Variants of a minibinder against a YbaB/EbfC family protein

The starting design was a 65-residue minibinder with an N-terminal loop and two helices. It had no reliably predicted position on its target, a YbaB/EbfC DNA-binding family protein from Microbacteriaceae. All structures and outcomes were computed, and none was confirmed by experiment.

Target sequence: MPQDEGRIVDRFLRSLERAPGVRVVDADGLVLQVTAPDGRIVEVRVEEEALLANAREVAADSTLHGLAGSDTLDRSFTLLFLHLQTAVTDSSRQPARLRCTAQGVVPDDGRIGMLPA

Starting design: QSRFMPIPRTRADLRRQLRQLRIAGSYIISQLRAAGDLEFAASLEAAIRELMAESVRRYREALRQ

Modelled complex:
Amino acid sequence: MPQDEGRIVDRFLRSLERAPGVRVVDADGLVLQVTAPDGRIVEVRVEEEALLANAREVAADSTLHGLAGSDTLDRSFTLLFLHLQTAVTDSSRQPARLRCTAQGVVPDDGRIGMLPA
Amino acid sequence: QSRFMPIPRTRADLRRQLRQLRIAGSYIISQLRAAGDLEFAASLEAAIRELMAESVRRYREALRQ
């Protein structure tokens, strides 16, 4: 198996085991439940491309090398986590479902069991 | 353009983005501290400061163009 190619998702899912306020609902679909500071639970679908884009940004930007994490990939998950919490904090004005994309976190259409694009 | 935080176009957008980052970051940090993960909490606090500084820098750069 090409472990280096397909495994950012596995590393991401492992990083969530230590992430308070986050619960994995569907590991294959990367669907999470994220608890906002006000106690709301927001469902977030994470696209694999968002993981890749965030990892590339941290790797390429030396100002981010001081971020929290044991290596560059862990730092990229820390950064992504912060972006997810920022978005769920603002979700009181939006649908309770979000989609984390390579360009940012946007409202989701709310479908359950949706097909991958 | 930031993939997760769009480049703020106005001073009001910058202030909102920085405030949201502080609130979300403080929440995660408090949960990590409550769980006893003090090293990760401290590292995240530093990351938030670097993200805020970067957001300000990108806003200033955008104003010059």
């Amino acid at each position: 198996m090409p472990q280096d190619e397909g495994r950012i998702v596995d590393r991401f899912l492992r990083s969530l085991e230590r992430a308070p306020g986050v619960r994995v609902v569907d590991a294959d679909g990367l669907v999470l439940q994220v608890t906002a500071p006000d106690g709301r639970i927001v469902e977030v679908r994470v696209e694999e491309e968002a993981l890749l884009a965030n990892a590339r940004e941290v790797a390429a930007d030396s100002t981010l090398h001081g971020l929290a994490g044991s290596d560059t990939l862990d730092r990229s998950f820390t950064l992504l986590f912060l972006h997810l919490q920022t978005a769920v904090t603002d979700s009181s004005r939006q649908p309770a479902r979000l989609r984390c994309t390579a360009q940012g976190v946007v409202p989701d259409d709310g479908r359950i069991g949706m097909l991958p694009a | 353009q930031s993939r997760f935080m769009p480049i703020p176009r106005t001073r009001a957008d910058l202030r909102r983005q920085l405030r949201q980052l502080r609130i979300a970051g403080s929440y995660i940090i408090s949960q990590l501290r409550a769980a006893g993960d003090l090293e990760f909490a401290a590292s995240l606090e530093a990351a938030i400061r670097e993200l805020m500084a970067e957001s300000v820098r990108r806003y200033r750069e955008a104003l010059r163009q």

Round 1. Binder Tyr27 in helix 1 was changed to His, and in helix 2, Ser43 to Glu and Leu51 to Met. None had assignable contacts. Predicted binding held roughly steady versus the running best, which remained the starting design. The variant could not be placed reliably either, so the result said little about the individual side chains.

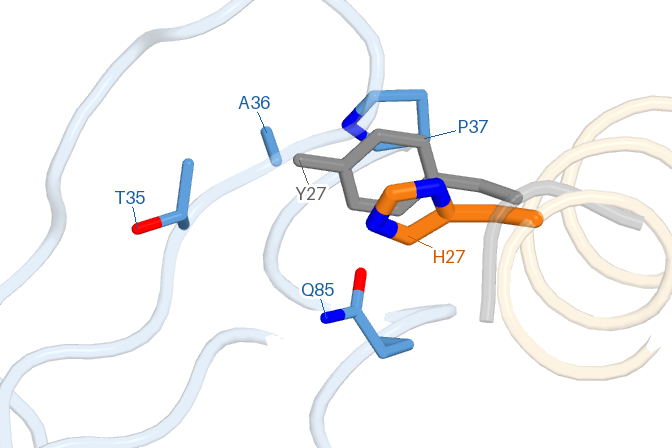
Tyr27 to His near target Thr35, Ala36, Pro37 and Gln85, with the old side chain gray, the new one orange and target residues blue. The close-ups each come from a single predicted structure, whose polar contacts are dashed; a bond that most other predictions lack is treated as absent in the text.

Round 2. The sole edit was Ser43 to Ile, replacing a small polar residue with no defined partner by a branched hydrophobic one. Per the model, this probably left affinity about the same. The binder's position stayed uncertain, and the edit was dropped.

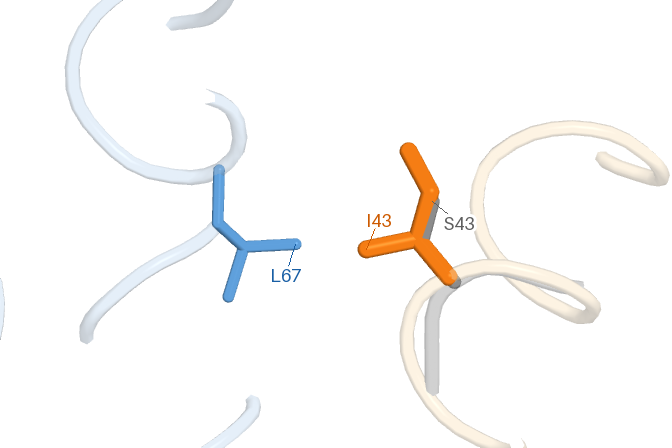
Ser43 to Ile near target Leu67, with the two designs superposed.

Round 3. Gln20 to Asn and Tyr27 to Trp in helix 1 were combined with Ile48 to Thr in helix 2, all at positions without defined contacts. This variant was predicted to bind far better and became the running best. It took a definite pose in which Trp27 lay against target Pro20, Gly21, Pro37 and Gln85. Binder Asn20 packed against target Thr89 and Asp90, hydrogen-bonding to the latter, while Thr48 only grazed target Leu82. The broad indole ring plausibly suited the proline-rich patch, although no edit was tested alone.

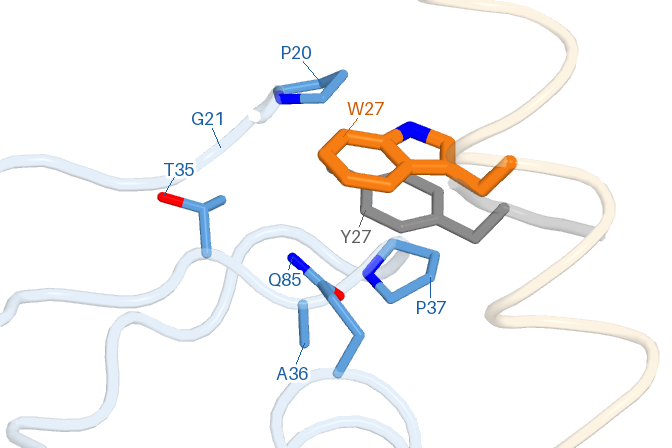
Tyr27 to Trp near target Pro20, Gly21, Pro37 and Gln85.

Round 4. The N-terminal loop received Gln1 to Ser and Phe4 to Gln. Gln1 had brushed target Glu57 and Asp61, whereas Phe4 had nestled among target Ala50, Asn54, Leu80, His83, Cys100 and Gly104. Predicted binding deteriorated sharply versus the running best. Ser1 made no lasting contact. Gln4 retained only target His83 and Gly104, adding a hydrogen bond to the Thr101 backbone. Binder Arg3 lost its packing on target Gln103, and Ser43 its hydrogen bond to the backbone of target Ala68. A polar amide probably replaced the ring poorly in this partly hydrophobic pocket.

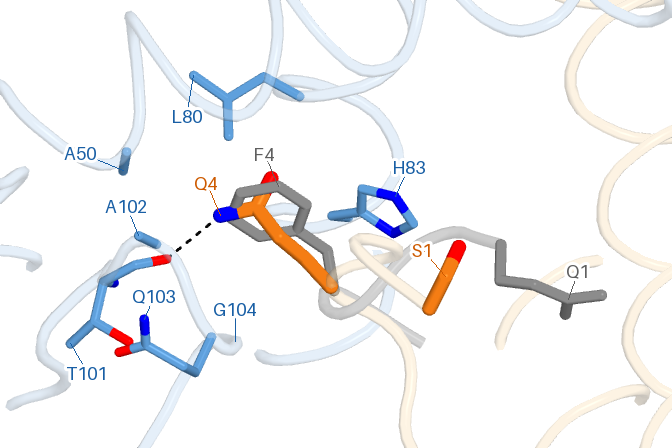
Phe4 to Gln and Gln1 to Ser, with target Leu80, His83, Thr101 and Gly104.

Round 5. Phe4 to Val shortened the pocket residue, and Leu21 to Asp replaced a helix 1 side chain resting on target Thr86. Per the model, the pair probably lowered affinity greatly. Val4 touched only target Asn54 and Ala102, sharing a backbone hydrogen bond with the latter, and Asp21 hydrogen-bonded to target Thr86. Binder Trp27 left target Pro20, and the Ser43 hydrogen bond disappeared. The new polar contacts apparently did not repay the lost packing.

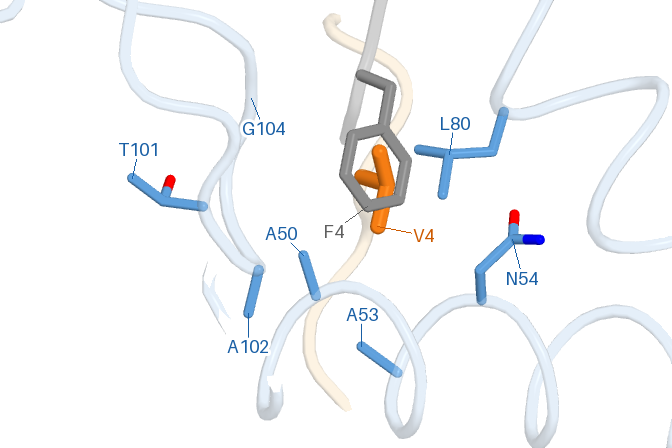
Phe4 to Val near target Ala50, Asn54, Leu80 and Ala102.

Round 6. The edits were Ile7 to Thr, Trp27 to Gly and Phe40 to Arg. Loop residue Ile7 had no stable partner, Trp27 covered the proline patch, and Phe40 in helix 2 lay against target Arg18 and Thr78. The variant was expected to bind far worse. It could no longer be placed reliably. Removing the indole, putting flexible glycine in a helix and bringing positive charge toward target Arg18 could each have contributed.

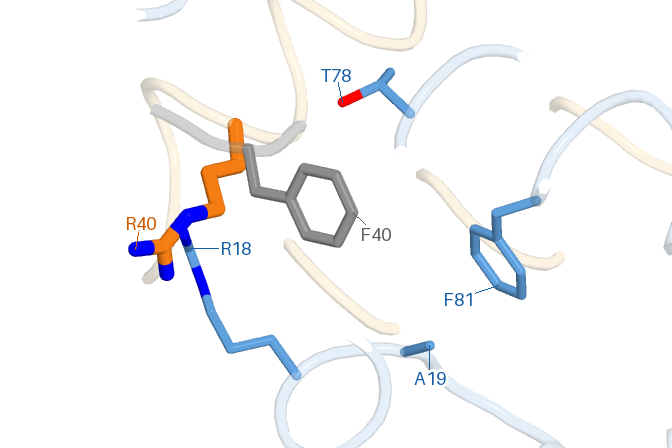
Phe40 to Arg near target Arg18, Thr78 and Phe81, with the designs superposed.

Round 7. Phe4 to His in the pocket accompanied Arg19 to Ile and Leu32 to Val in helix 1. Arg19 had skimmed target Ser91, and Leu32 had packed against target Pro20. Computed binding fell steeply versus the running best. His4 kept only target Leu80 and His83, with a backbone hydrogen bond to the latter. Ile19 had no steady partner, while Val32 still reached target Pro20. Binder Met5 gained target His83, but Arg3, Trp27 and Ser43 each lost an interaction. The smaller, more polar ring may have filled the pocket inadequately.

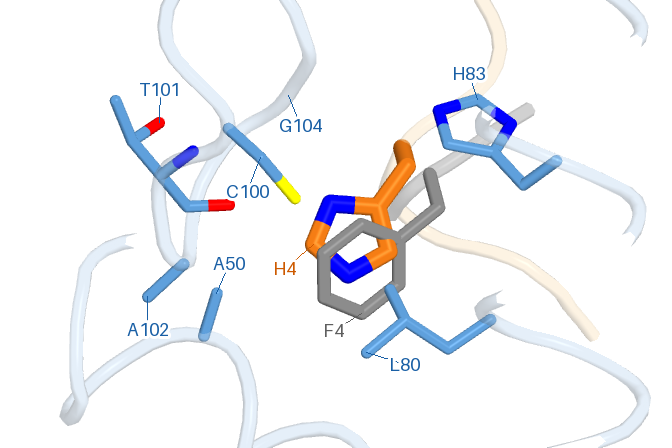
Phe4 to His near target Ala50, Leu80, His83 and Cys100.

Round 8. Phe4 to Met, Arg19 to Ile and Leu21 to Ser altered the residues facing the target's pocket, Ser91 and Thr86, respectively. Per the model, they probably lowered affinity. Met4 packed against target Leu80, His83, Thr101 and Gly104, Ile19 made no lasting contact, and Ser21 scarcely reached target Thr86. Binder Met5 gained target His83, while Trp27 lost target Pro20. Hydrophobic methionine may have stood in partly for the ring, since this loss was milder than with the preceding replacements.

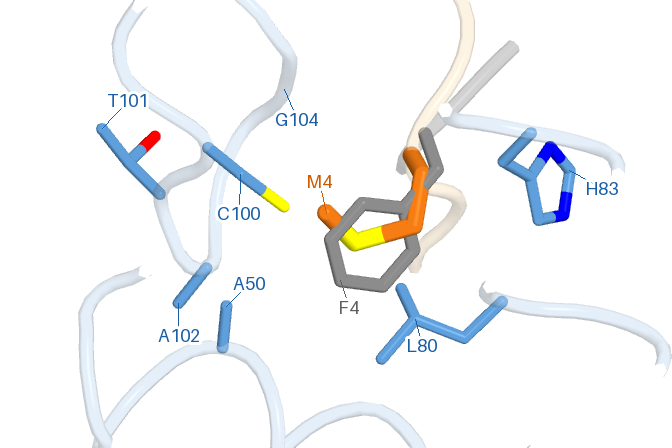
Phe4 to Met near target Leu80, His83, Thr101 and Gly104.

Round 9. Phe4 to His was combined with Phe40 to Ile and Ala47 to Ser. The two rings had occupied the pocket and the target's Arg18 and Thr78 surface, while Ala47 in helix 2 lightly touched target Leu67, Thr78, Leu79 and Leu82. The variant bound far worse in the prediction. The pose shifted, leaving His4 without steady contact, Ile40 on target Thr78 alone and Ser47 grazing target Leu79. Binder Ile28 and Leu32 left target Pro20, and Ser43 lost its hydrogen bond. Replacing both phenylalanines probably loosened two anchors at once.

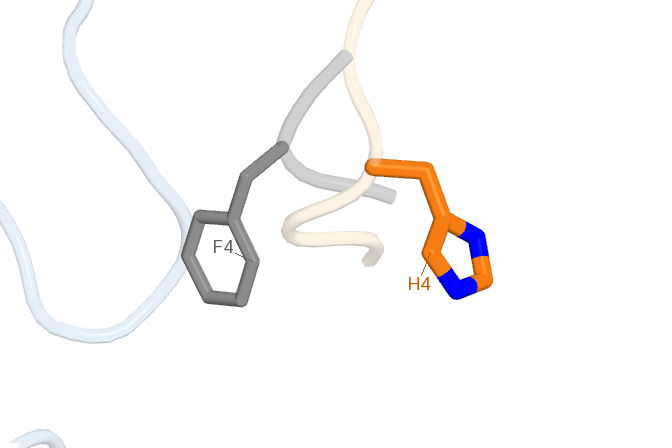
Phe4 to His in superposed designs, with no target residues drawn.

Round 10. Phe4 to Asp changed the pocket residue, and Asp37 to Gly replaced a residue between the helices that formed a salt bridge with target Arg18. Predicted binding deteriorated greatly versus the running best. No dependable pose remained. The likely costs were a charge in place of a hydrophobic ring and the missing salt bridge, in unknown proportions.

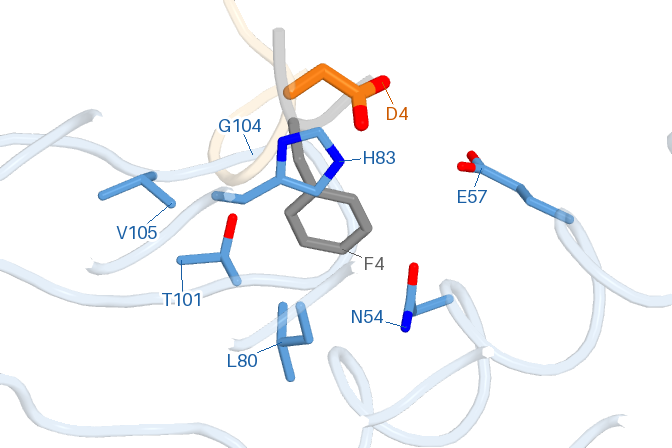
Phe4 to Asp near target Asn54, Glu57, Leu80 and His83, with the designs superposed.

Round 11. Asp37 to Glu lengthened the partner of target Arg18, and Ala46 to Leu enlarged a helix 2 residue that brushed target Leu67. Per the model, the edits probably reduced affinity. Glu37 kept the salt bridge, and Leu46 still made only glancing contact. The contacts did not explain the loss.

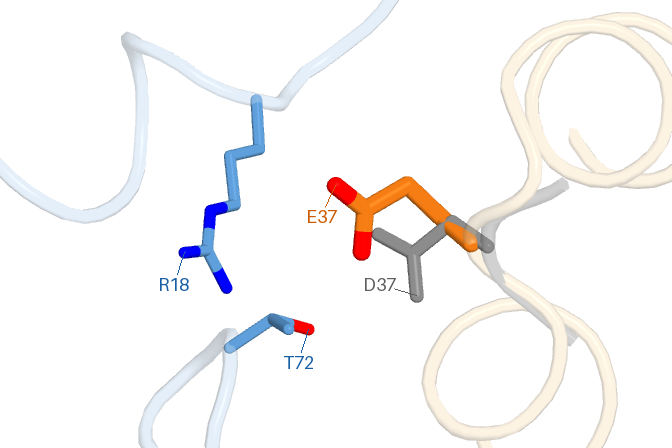
Asp37 to Glu near target Arg18 and Thr72.

Round 12. The edits were Arg3 to Tyr in the loop, and Ile28 to Val and Leu32 to Glu in helix 1. Arg3 had rested on target Gln103, Ile28 on target Pro20, Phe81 and Gln85, and Leu32 on the same proline. The variant was predicted to bind far worse. The binder shifted, none of the new residues held a contact, and binder Leu44 left target Leu82. Trimming one hydrophobic side chain and charging another may have undone the packing around target Pro20.

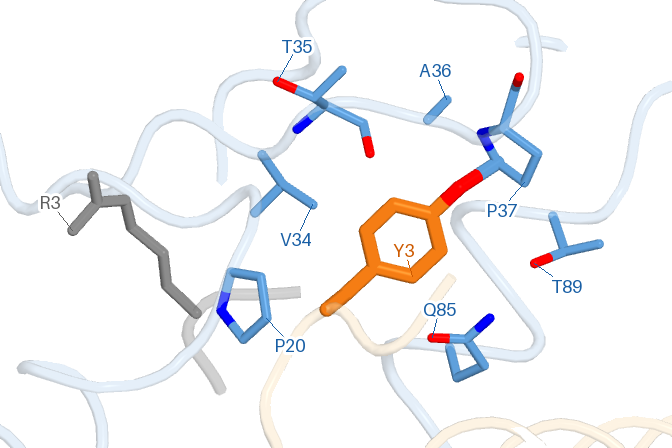
Arg3 to Tyr in superposed designs, with target Pro20, Pro37, Gln85 and Thr89.

Round 13. Arg19 to Ser, Ile23 to Lys and Leu51 to Tyr were made together. Arg19 had skimmed target Ser91, Ile23 in helix 1 had lain on target Pro37 and Thr89, and Leu51 on target Leu79, Leu82 and His83. Modelled binding deteriorated versus the running best. Ser19 had no stable partner, Lys23 kept only target Thr89, and Tyr51 retained all three neighbours. Binder Met5 and Leu21 gained packing, but the lost proline contact or the bulk of tyrosine may have outweighed it.

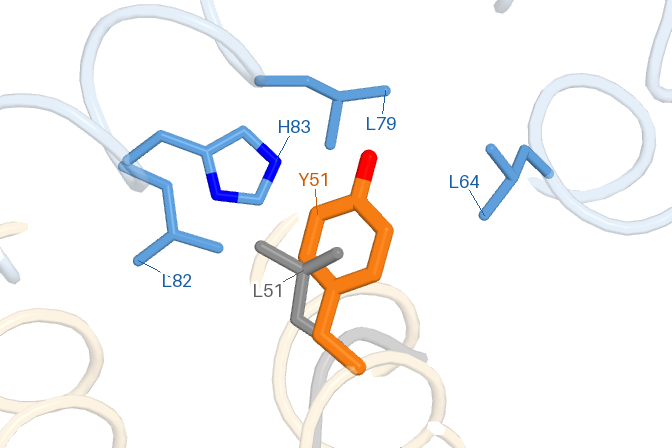
Leu51 to Tyr near target Leu64, Leu79, Leu82 and His83.

Round 14. Met5 to Val alone changed a loop residue in slight contact with target His83. Per the model, it probably lowered affinity. Val5 touched that histidine just as lightly. Binder Arg3 gained a salt bridge to target Glu57 and Leu21 gained target Leu82, but Trp27 lost target Pro20 and Ser43 its hydrogen bond. The local contact offered no explanation, though branched valine may have altered the loop's shape.

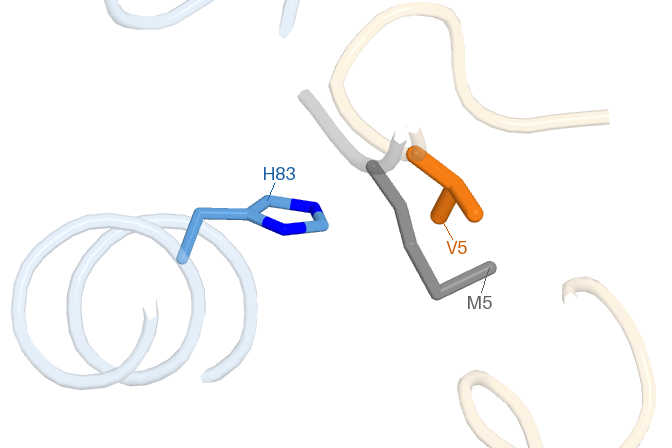
Met5 to Val near target His83.

Round 15. Ser43 to Glu was made alone on the running best, still the round 3 design. Ser43 had packed against target Ala68 and hydrogen-bonded to its backbone. The variant was predicted to bind better and was carried forward. Glu43 merely grazed target Thr78, so the contacts did not account for the gain, although glutamate's greater helix propensity might have helped. The serine hydrogen bond was evidently dispensable. In round 1, with other edits and no settled pose, the same edit had shown no benefit.

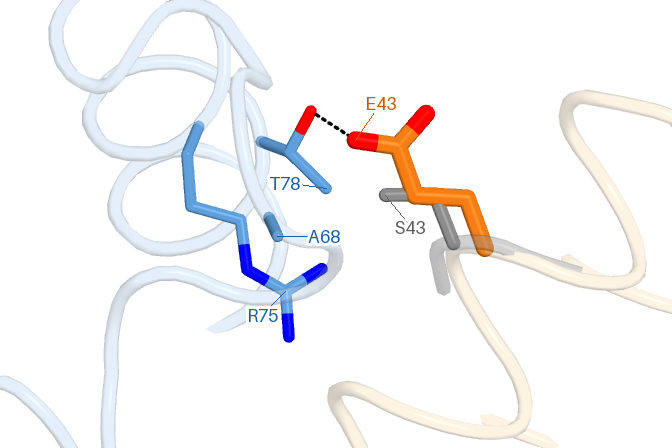
Ser43 to Glu near target Ala68, Arg75 and Thr78.

Round 16. Asn20 to Gln and Trp27 to Tyr restored two starting residues, alongside Phe40 to Arg. Asn20 had contacted target Asp90, Trp27 the proline patch, and Phe40 target Arg18 and Thr78. Predicted binding dropped far below that of the running best. Gln20 only brushed target Thr86, Thr89 and Asp90. Tyr27 hydrogen-bonded to the backbone of target Thr35 and packed against target Ala36, Pro37 and Gln85, but missed Pro20 and Gly21. Binder Arg40 hydrogen-bonded to target Thr78 yet lay against target Arg18. Charge repulsion and poorer coverage of the patch were both plausible causes.

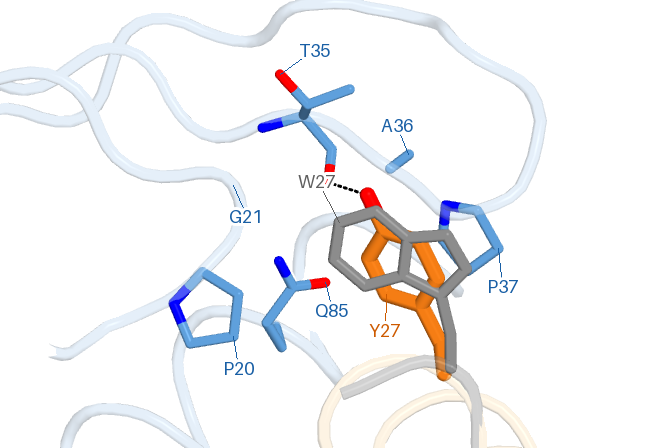
Trp27 to Tyr near target Pro20, Gly21, Thr35, Pro37 and Gln85.

Round 17. Trp27 to Gln and Leu32 to Asp replaced two residues on the proline patch, both touching target Pro20. Per the model, they probably lowered affinity by a wide margin. The binder had no reliable placement, which suggested, as in rounds 6 and 12, that this patch needed nonpolar cover.

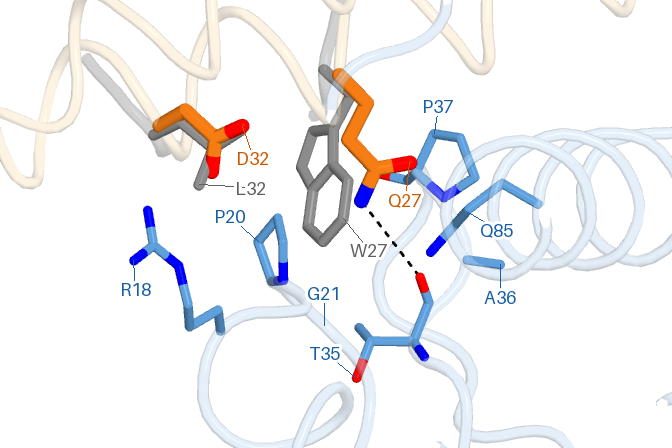
Trp27 to Gln and Leu32 to Asp near target Arg18, Pro20, Pro37 and Gln85.

Round 18. Gln31 to Arg in helix 1 was paired with Leu51 to Ala. Gln31 had rested on target Pro20, and Leu51 on target Leu82 and His83. The variant was expected to bind better and became the running best. Arg31 kept the proline contact, while Ala51 scarcely reached its two neighbours. Binder Leu21 gained target Leu82, and Phe4 lost target Gly104. A smaller residue at position 51 may have let the helices settle differently, but neither edit could be credited separately.

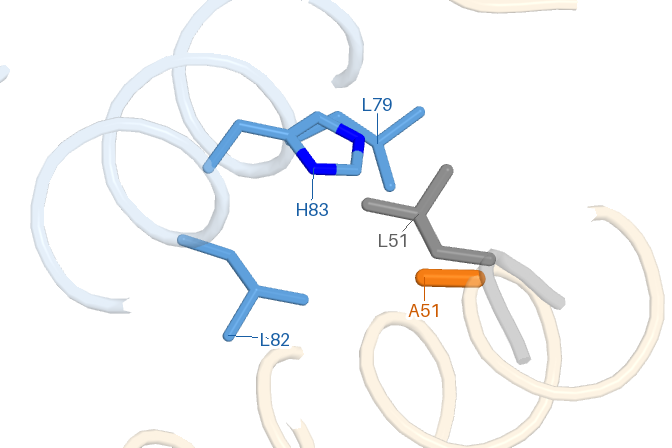
Leu51 to Ala near target Leu79, Leu82 and His83.

The round 18 design was the best overall, with a confidently modelled interface and far better predicted binding than the start. It carried Gln20 to Asn, Tyr27 to Trp, Gln31 to Arg, Ser43 to Glu, Ile48 to Thr and Leu51 to Ala.

Final design: QSRFMPIPRTRADLRRQLRNLRIAGSWIISRLRAAGDLEFAAELEAATREAMAESVRRYREALRQ

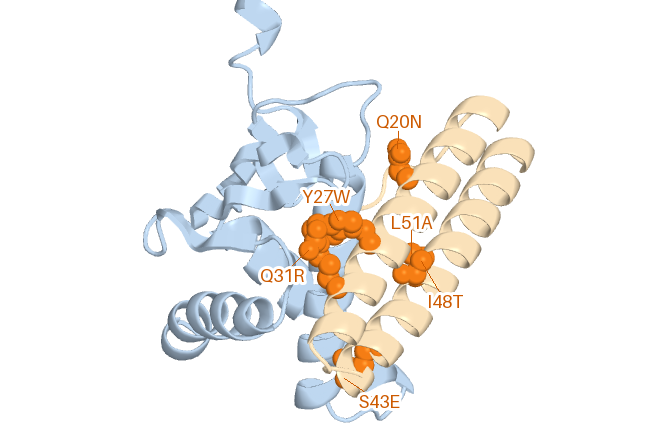
The final complex, with the target pale blue, the binder pale orange and side chains differing from the start as orange spheres.

The predictions favored broad nonpolar cover of the target's Pro20 and Pro37 patch, supplied by binder Trp27 with Ile23, Ile28 and Leu32. They also favored binder Phe4 in the pocket at target Leu80 and His83, and binder Phe40 against target Arg18 and Thr78, although these aromatic positions were only edited in combination. Binder Leu21, Ala24 and Leu44 provided aliphatic packing along the target helix from Thr78 to Thr86. Complementary charges completed the final interface, pairing binder Asp37, Arg3 and Arg16 with target Arg18, Glu57 and Asp90, respectively.

Elsewhere on the binder, single edits favored Met over Val at position 5 and Glu over Ser at 43, whereas Asn20, Arg31, Thr48 and Ala51 were supported only within groups of edits. The predictions argued against smaller or polar replacements for Phe4 and Trp27, acidic residues at 21 or 32, positive charge at 40, and trading hydrophobic packing for an added hydrogen bond.